# Shaping an antibody around an acidic loop

A glutamate lay at the centre of this site, offering both its charged side chain and its backbone to an antibody Fv. It belonged to a loop of the target, a Hahella sequence described as "polyketide synthase modules and related protein", possibly a single domain of that protein. All structures here were computed models, and the binding outcomes were predicted from them, not measured.

Target: MKLEKEYIVSFILDRASELTKTSREQLIGDTALASIGVDSLYAVLICGRLEDHFGIEIEPILMFEHRTANEVADALLKMAQPV

Starting Fv: VH: DVQLQESGPSLVKPSQTLSLTCSVTGDSITGKYWSWIRKFPGNRLEYMGYVYSPVLTRYNPSLKSRISITRDTSKNQYYLDLNSVTTEDTATYYCANLRRGYWGQGTLVTVSA VL: DIVLTQSPATLSVTPGNSVSLSCRASQSVIILLHWYQQKSHESPRLLIKYASQLMSGIPSRFRGRGRGTRFRLSINSVETEDFGMYFCQQLASFPYTFGGGTKLEIK

The two are predicted to dock like this:
Amino acid sequence: MKLEKEYIVSFILDRASELTKTSREQLIGDTALASIGVDSLYAVLICGRLEDHFGIEIEPILMFEHRTANEVADALLKMAQPV
Amino acid sequence: DVQLQESGPSLVKPSQTLSLTCSVTGDSITGKYWSWIRKFPGNRLEYMGYVYSPVLTRYNPSLKSRISITRDTSKNQYYLDLNSVTTEDTATYYCANLRRGYWGQGTLVTVSA
Amino acid sequence: DIVLTQSPATLSVTPGNSVSLSCRASQSVIILLHWYQQKSHESPRLLIKYASQLMSGIPSRFRGRGRGTRFRLSINSVETEDFGMYFCQQLASFPYTFGGGTKLEIK
């Protein structure tokens, strides 16, 4: 319940908009984050914000292995499954 | 207020399995990465691996599948099993959460006949 | 595996003076580098998280800097309690390797 894909995606895009100074309305879940200026440093910073907001620990490699907010959110949801 | 404490035997015979427990108090182990690290004589530190969940673990390839790291959320503990030990596995073993900087006090395990 | 090379291996200093310790990575670790202090018979103590973030309870005389492959830990006005081993650890690429350490000792 606390981890919903739409919330995770929106959170990532908000942080990416803030860091890159890109207009938020230009960003969608399938936007390639590297194409708007999210480099490896910004990816690490976004990862830290995800950890703080959702209260779980996330390896930065999760941000490196995926191109889009949709892909990151899917990976995060998969690792957080209670099974 | 978070504390990690290693427990287990201090002496293990070659070819046996080294089994250690890390007891975590003051925080839940769910949603966090729980590591084992060892320090050899001569101050060399080796990262052994972590457990996050029953299906999300990673192990240092240098341990060649001899290693298993598991957890028990009902006891708030996680475990190290290292199979087929030799004298080269003599080290001080630490449990740790690297992101928060929590480390146990360490336990010396000697592998000797 | 990413190799971390720490230098110098031993650093002798008179209390009150300042020092700088080096950690060099064999490939970029971005900012994903921790600094630890370990005194005799104690566990490692995390001083600096992610290159430059001073951990709570660590004196402000400790400062980390660097990005990519070159990192430094500075101790301004070394105090007697600062003597011991210092390790860097990278968290960019599994396995999360450590440097060989720098021993900080009284001159």

Numbering runs sequentially along each chain, not by an antibody scheme, and residues without a chain label are the target's.

The glutamate, E57, met heavy-chain G31, K32, Y33, N97 and R100. Nearby E59 formed hydrogen bonds with heavy-chain Y50 and light-chain Y96. Nonpolar surfaces flanked this acidic loop, with M79 facing CDR-H2 and L41, V44, P60 and F64 facing CDR-L1. Each candidate was built from and compared with the reference, meaning the best design so far, initially the starting Fv.

## The acidic loop and its flanks

The first candidate carried two light-chain edits, I to K at position 30 and Y to G at position 96. The isoleucine had rested against target S40, L41, V44 and F64, and the tyrosine had hydrogen-bonded to E59. The pair was predicted to impair binding and was dropped. Lysine kept only S40 and F64, while glycine made no lasting contact. Uncovering the nonpolar patch or losing the hydrogen bond could each have been responsible.

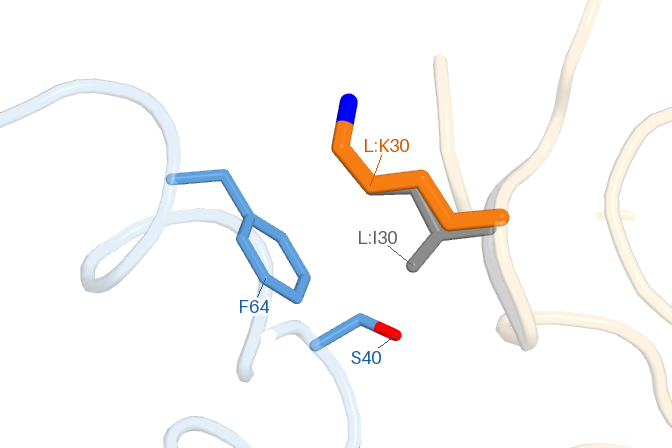
Light-chain I to K at position 30, with the old binder laid onto the new pose, the old side chain gray, the new one orange, and target S40 and F64 blue. Here and below, any dashes link polar atoms that lie close in one sampled model; the text follows the consensus of the predictions, so the two can differ.

Heavy-chain Y to S at position 33 came with heavy-chain R to V at position 99. The tyrosine had covered target E57, I58, E59 and M79, with hydrogen bonds to the loop. The arginine had formed a salt bridge with E51, touched E57 and E59, and bonded to the I58 backbone. This candidate ranked far worse, and no reliable complex could be modelled. Shrinking both side chains probably removed much of the loop's support.

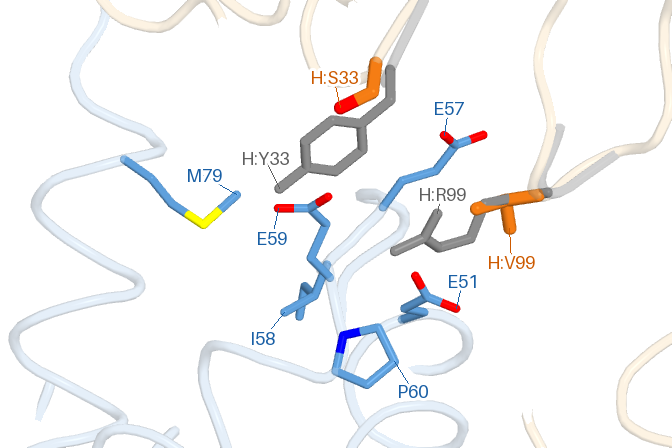
Heavy-chain Y to S at position 33 and R to V at position 99, laid onto the earlier pose beside target E51, E57, I58, E59 and M79.

The next candidate combined heavy-chain Y to L at position 33 with light-chain Y to N at position 50 and Y to S at position 96. These tyrosines had, respectively, covered the target loop, grazed P60 and bonded to E59. The result was a predicted loss. Leucine kept the backbone hydrogen bond to E57 but packed only against E59, and neither new light-chain residue held a contact. Thinner coverage of the loop was a plausible cause.

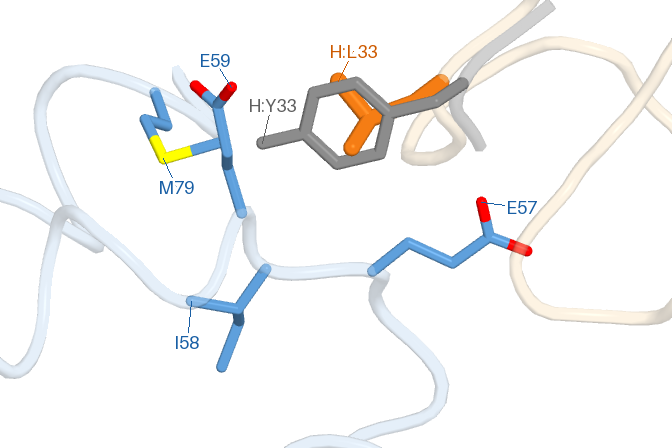
Heavy-chain Y to L at position 33, with target E57, I58, E59 and M79.

Both flanks changed with heavy-chain Y to K at position 52 and light-chain I to F at position 31. The tyrosine had leaned on target M79, and the isoleucine on L41 and V44. The candidate scored far below the reference, and its placement on the target was uncertain. A charge beside methionine or a bulky ring against the helix might have fitted poorly, but there were no dependable contacts to check.

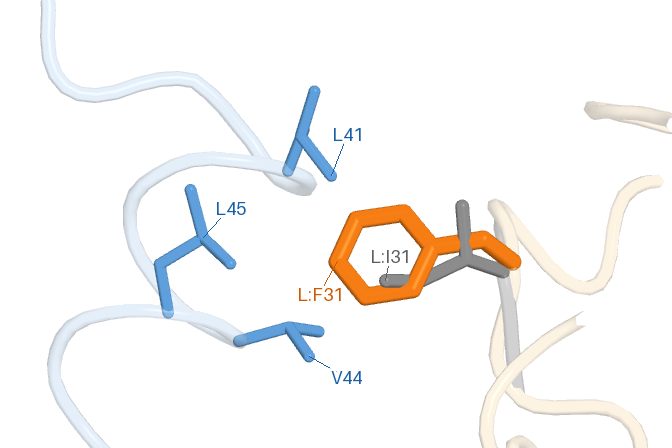
Light-chain I to F at position 31, laid onto the earlier pose beside target L41, V44 and L45.

Heavy-chain Y to H at position 52 altered only the ring that touched target M79. This candidate was predicted to bind more weakly, so the starting Fv remained the reference. Histidine formed a hydrogen bond to the E57 backbone but left M79. The new bond apparently did not repay the packing lost with a smaller, more polar ring.

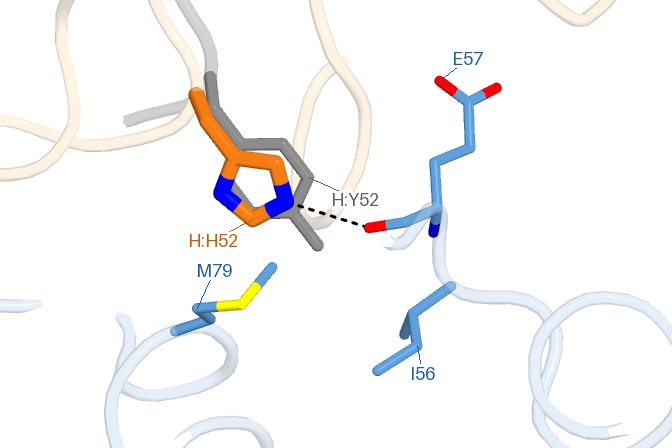
Heavy-chain Y to H at position 52, with target I56, E57 and M79.

Heavy-chain G to L at position 31 and Y to F at position 33 were then joined by light-chain F to H at position 94. The glycine had bonded backbone to backbone with target E57, the tyrosine had spanned the loop and M79, and the light-chain phenylalanine had lacked a stable contact. The combination brought a predicted gain and became the reference.

Leucine kept the backbone bond and reached I56 and A80. Heavy-chain F33 still covered E57, I58 and E59, although it gave up M79 and the hydrogen bond to the E59 backbone. Light-chain H94 stayed unengaged, while heavy-chain Y52 gained a bond to the E57 backbone. Extra nonpolar burial by leucine was an attractive explanation, but none of these edits was tested alone.

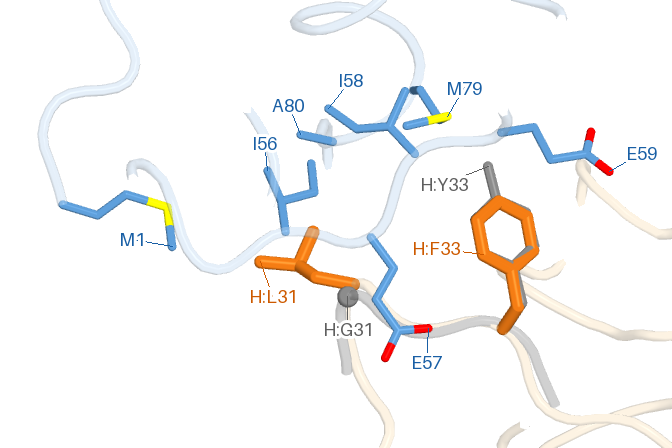
Heavy-chain G to L at position 31 and Y to F at position 33, with target I56, E57, I58, E59, M79 and A80.

## The nonpolar surfaces at V44 and M79

Another candidate carried heavy-chain R to I at position 58, with light-chain L to Y at position 32 and Y to K at position 50. The arginine had brushed target E59, the leucine had sat on V44 and P60, and the tyrosine had just reached P60. It ranked worse. Isoleucine made no lasting contact, the new tyrosine kept leucine's partners, and lysine only skimmed G48 and E51. Heavy-chain R99 and light-chain H94 even gained polar contacts with E59, so the contacts did not readily explain the loss.

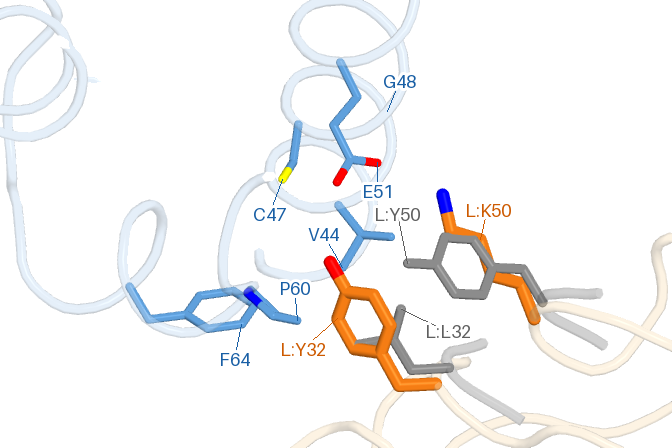
Light-chain L to Y at position 32 and Y to K at position 50, with target V44, G48, E51 and P60.

Heavy-chain Y to L at position 52 replaced a side chain that now both touched target M79 and bonded to the E57 backbone. The edit was predicted to impair binding. Leucine held M79 without the hydrogen bond, and heavy-chain R58 gained a salt bridge with E59. Nonpolar character alone seemed insufficient here, perhaps because leucine lacks the reach and flat face of a six-membered ring.

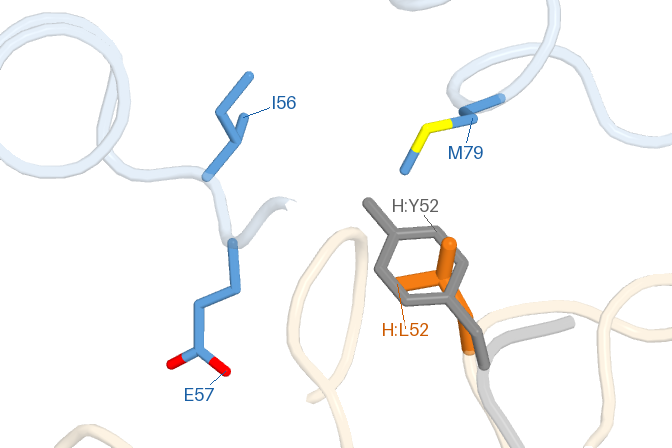
Heavy-chain Y to L at position 52, beside target I56, E57 and M79.

Light-chain I to L at position 31 moved the branch point of a side chain lying on target L41 and V44. The candidate ranked about level with the reference and was not adopted. Leucine touched S40 and L41, while light-chain I30 withdrew from S40, L41 and V44. Light-chain L32 picked up I61, and light-chain Y50 settled against P60. The gains and losses in packing appeared to cancel.

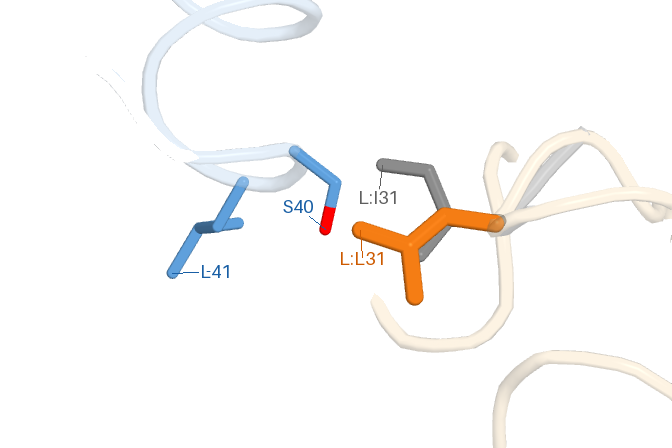
Light-chain I to L at position 31 near target S40 and L41, with the old binder laid onto the new pose.

## The rings along I56 to E59

Heavy-chain F to V at position 33 exchanged the ring lying across target E57, I58 and E59 for a short, branched side chain. A predicted loss followed. Valine's backbone still bonded to E57, but the packing vanished, as did the bond from heavy-chain Y52 to the E57 backbone. Because this edit came alone, it suggested that the position needed enough surface to span the loop.

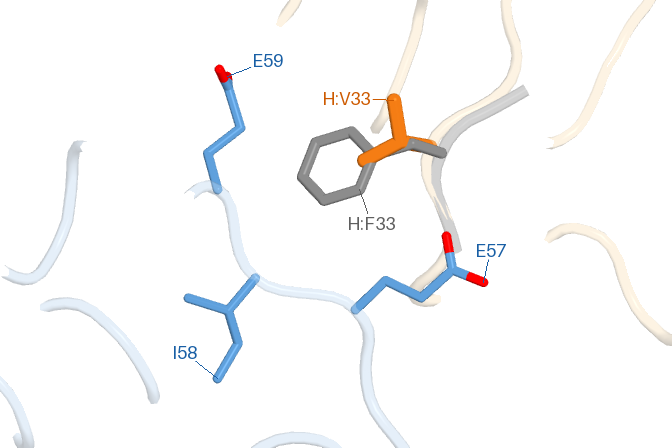
Heavy-chain F to V at position 33, with target E57, I58 and E59.

Heavy-chain Y to S at position 52 put a small hydroxyl-bearing residue where tyrosine had met target M79 and the E57 backbone. It scored below the reference. Serine held no persistent contact, presumably being too short to reach either partner. A salt bridge again appeared between heavy-chain R58 and E59 without making up the difference.

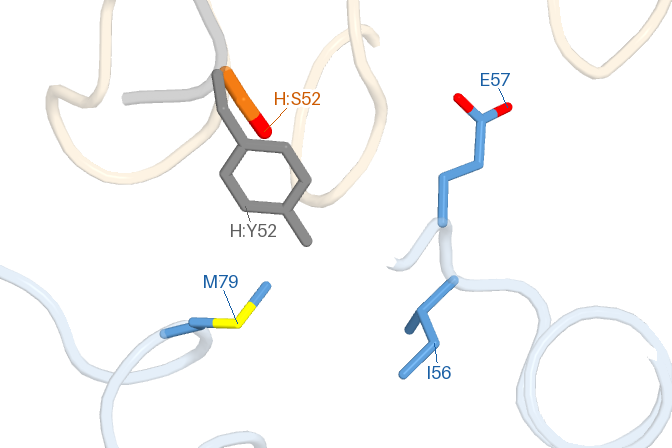
Heavy-chain Y to S at position 52, with target I56, E57 and M79.

Heavy-chain F to I at position 33 was paired with light-chain Y to K at position 96. The phenylalanine had covered target E57 through E59, and the tyrosine had hydrogen-bonded to E59. The candidate was predicted to bind more weakly. Isoleucine kept E57 and E59 but missed I58, while lysine formed a salt bridge with E59. Charged groups must shed water to pair, so the bridge may have offered too little to offset the lost ring surface.

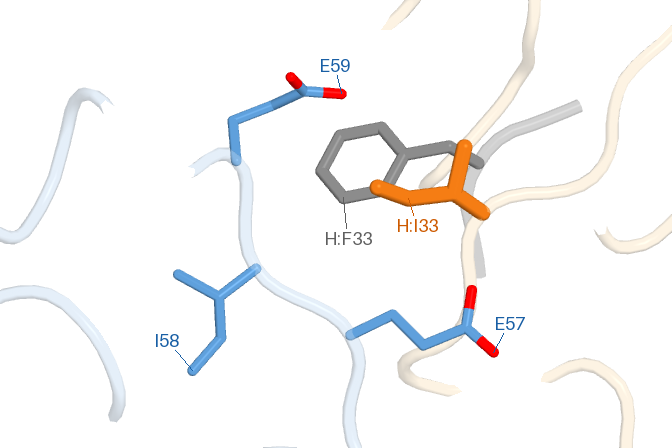
Heavy-chain F to I at position 33, beside target E57, I58 and E59.

Next came heavy-chain F to L at position 33 and Y to D at position 50, with light-chain Y to A at position 96. The phenylalanine had lain along the target loop, and both tyrosines had bonded to E59. The predicted loss was large. Leucine retained only its backbone bond to E57, and aspartate and alanine held no contacts. Heavy-chain R58 and R99 formed salt bridges with E59, and heavy-chain R100 packed against E57. These probably could not offset stripping away the rings and placing an acid near an acidic loop.

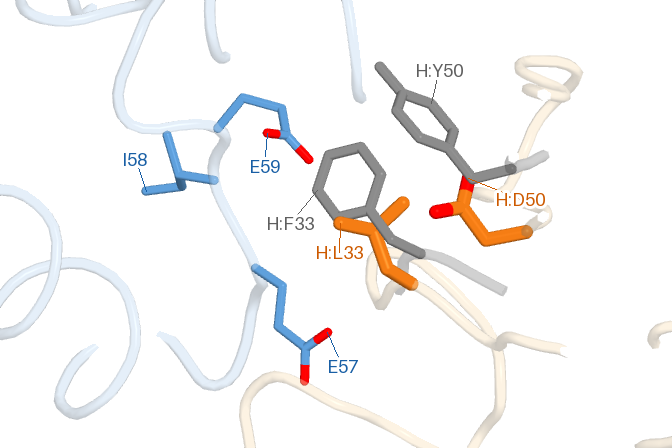
Heavy-chain F to L at position 33 and Y to D at position 50, with target E57, I58 and E59.

## The glutamates and their neighbours

Heavy-chain R to K at position 99 preserved the positive charge in CDR-H3. Arginine had paired with target E51, touched E57 and bonded to the I58 backbone. This single edit was predicted to improve binding and was carried forward. Lysine kept all those interactions and also packed against E51. Its slimmer, flexible tip may have fitted the space better than arginine's broad guanidinium group.

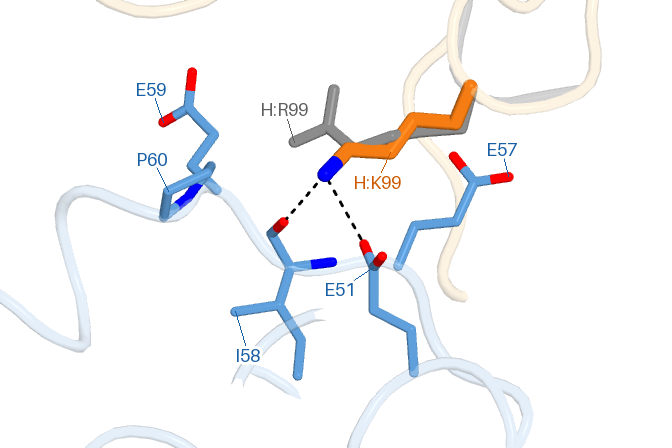
Heavy-chain R to K at position 99, with target E51, E57, I58, E59 and P60.

Heavy-chain F to H at position 33 and Y to A at position 52 accompanied light-chain L to Q at position 32. The two rings had engaged the target loop and M79, and the leucine had touched V44 and P60. This candidate ranked far worse. Histidine missed I58, alanine made no stable contact, glutamine kept only V44, and heavy-chain L56 left M79. Heavy-chain K32, R58 and R100 gained polar contacts, which seemed a poor exchange for so much nonpolar packing.

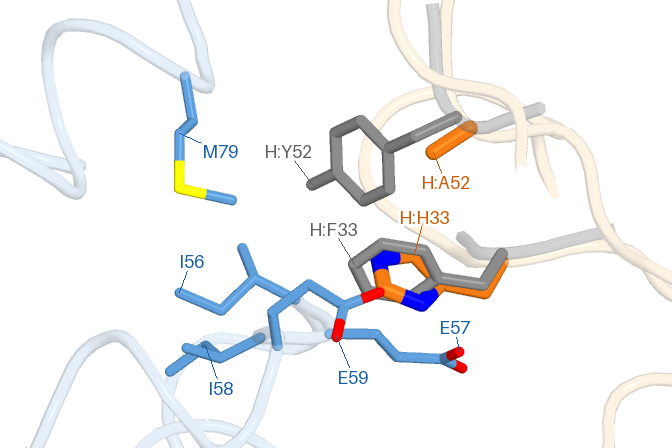
Heavy-chain F to H at position 33 and Y to A at position 52, with target I56, E57, I58, E59 and M79.

Heavy-chain N to G at position 97 came with heavy-chain K to R at position 99. The asparagine had hydrogen-bonded to target E57, and the lysine had engaged E51, E57 and I58. The pair scored below the reference. Glycine lost the bond, arginine kept the E51 salt bridge without the added packing, and heavy-chain R58 paired with E59. Since arginine had already ranked below lysine at position 99, any separate cost of glycine remained unknown.

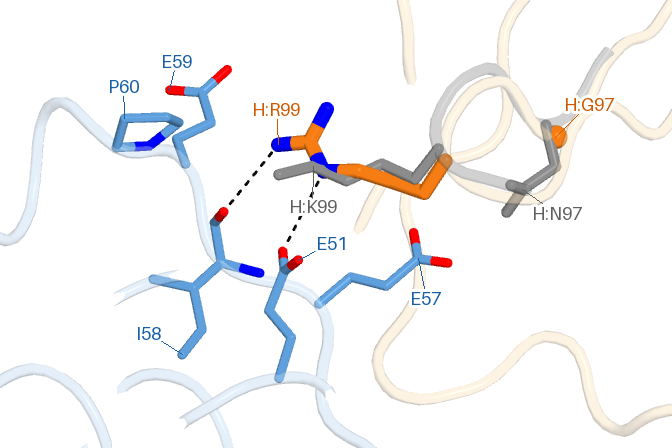
Heavy-chain N to G at position 97 and K to R at position 99, with target E51, E57, I58 and E59.

Within CDR-H2, heavy-chain Y to F at position 52 was combined with R to K at position 58. The tyrosine had met target M79 and the E57 backbone, while the arginine had only grazed E59. The candidate was predicted to bind more tightly and became the reference. Phenylalanine gave up the hydrogen bond but packed against both I56 and M79, and lysine formed a salt bridge with E59. Either edit could have helped, and the result suggested that the ring mattered more than its hydroxyl.

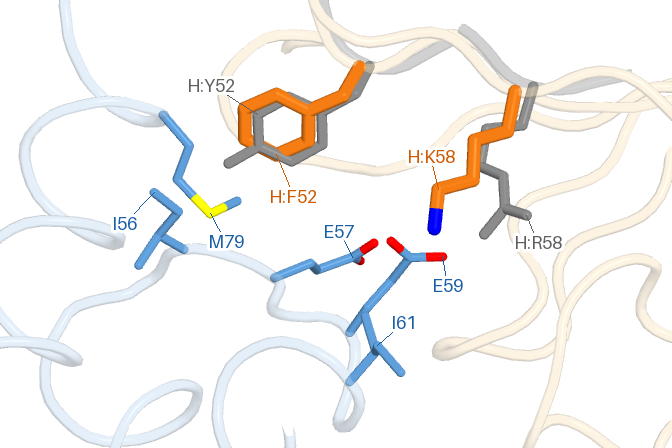
Heavy-chain Y to F at position 52 and R to K at position 58, with target I56, E57, E59 and M79.

A further candidate carried heavy-chain F to L at position 52, K to R at position 58 and R to K at position 100. The old residues had, respectively, covered target I56 and M79, paired with E59 and paired with E57. The outcome was a large predicted loss. Leucine kept only M79, arginine preserved the E59 salt bridge, and the new lysine scarcely reached E57. Heavy-chain P54 also left V83. The missing ring and the broken E57 salt bridge were the likeliest causes, though their shares could not be separated.

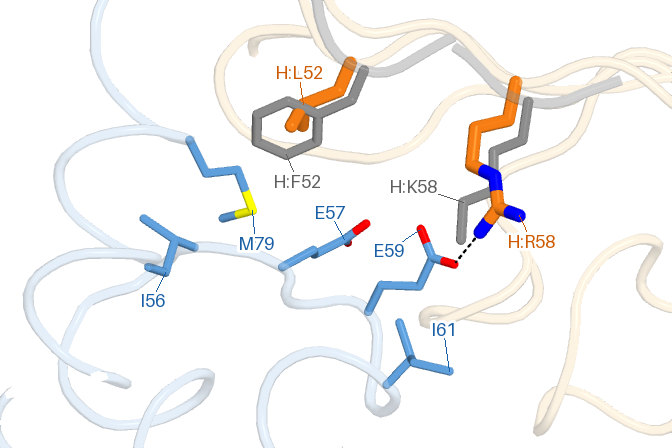
Heavy-chain F to L at position 52 and K to R at position 58, with target I56, E57, E59 and M79.

## The whole interface

The best design overall carried heavy-chain L31, F33, F52, K58 and K99, together with light-chain H94. It ranked far better than the starting Fv, and its interface was modelled with confidence.

Final Fv: VH: DVQLQESGPSLVKPSQTLSLTCSVTGDSITLKFWSWIRKFPGNRLEYMGYVFSPVLTKYNPSLKSRISITRDTSKNQYYLDLNSVTTEDTATYYCANLKRGYWGQGTLVTVSA VL: DIVLTQSPATLSVTPGNSVSLSCRASQSVIILLHWYQQKSHESPRLLIKYASQLMSGIPSRFRGRGRGTRFRLSINSVETEDFGMYFCQQLASHPYTFGGGTKLEIK

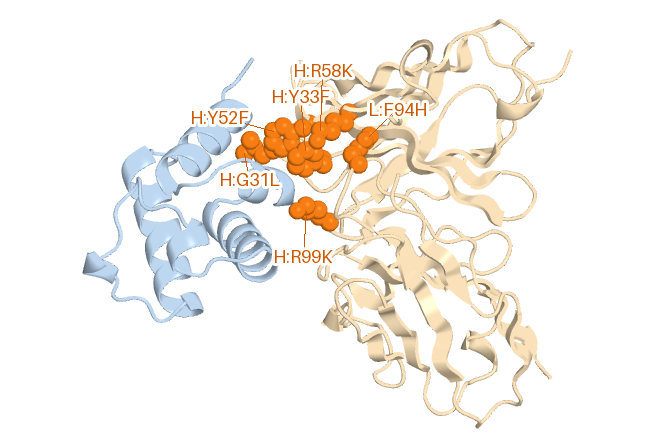
The final complex, with the target pale blue, the binder pale orange and the side chains that differ from the start as orange spheres.

The predictions favored six-membered aromatic rings at the centre, with heavy-chain F33 across target E57, I58, E59 and M79, and heavy-chain F52 against I56 and M79. Positive charges surrounded them, as heavy-chain K99 paired with E51, heavy-chain R100 with E57 and heavy-chain K58 with E59. Of these, only the preference for lysine at position 99 was shown in isolation.

The favored design also kept hydrogen bonds from heavy-chain N97 to E57, and from heavy-chain Y50 and light-chain Y96 to E59. Aliphatic side chains covered the edges, with heavy-chain L31 on I56 and light-chain I30, I31 and L32 over the patch around V44.

The predictions argued against small, aliphatic or polar replacements at heavy-chain positions 33 and 52, and against treating lysine and arginine as interchangeable. They favored pairing the target's glutamates while keeping the packing intact, since extra polar contacts did not rescue candidates that gave up either central ring.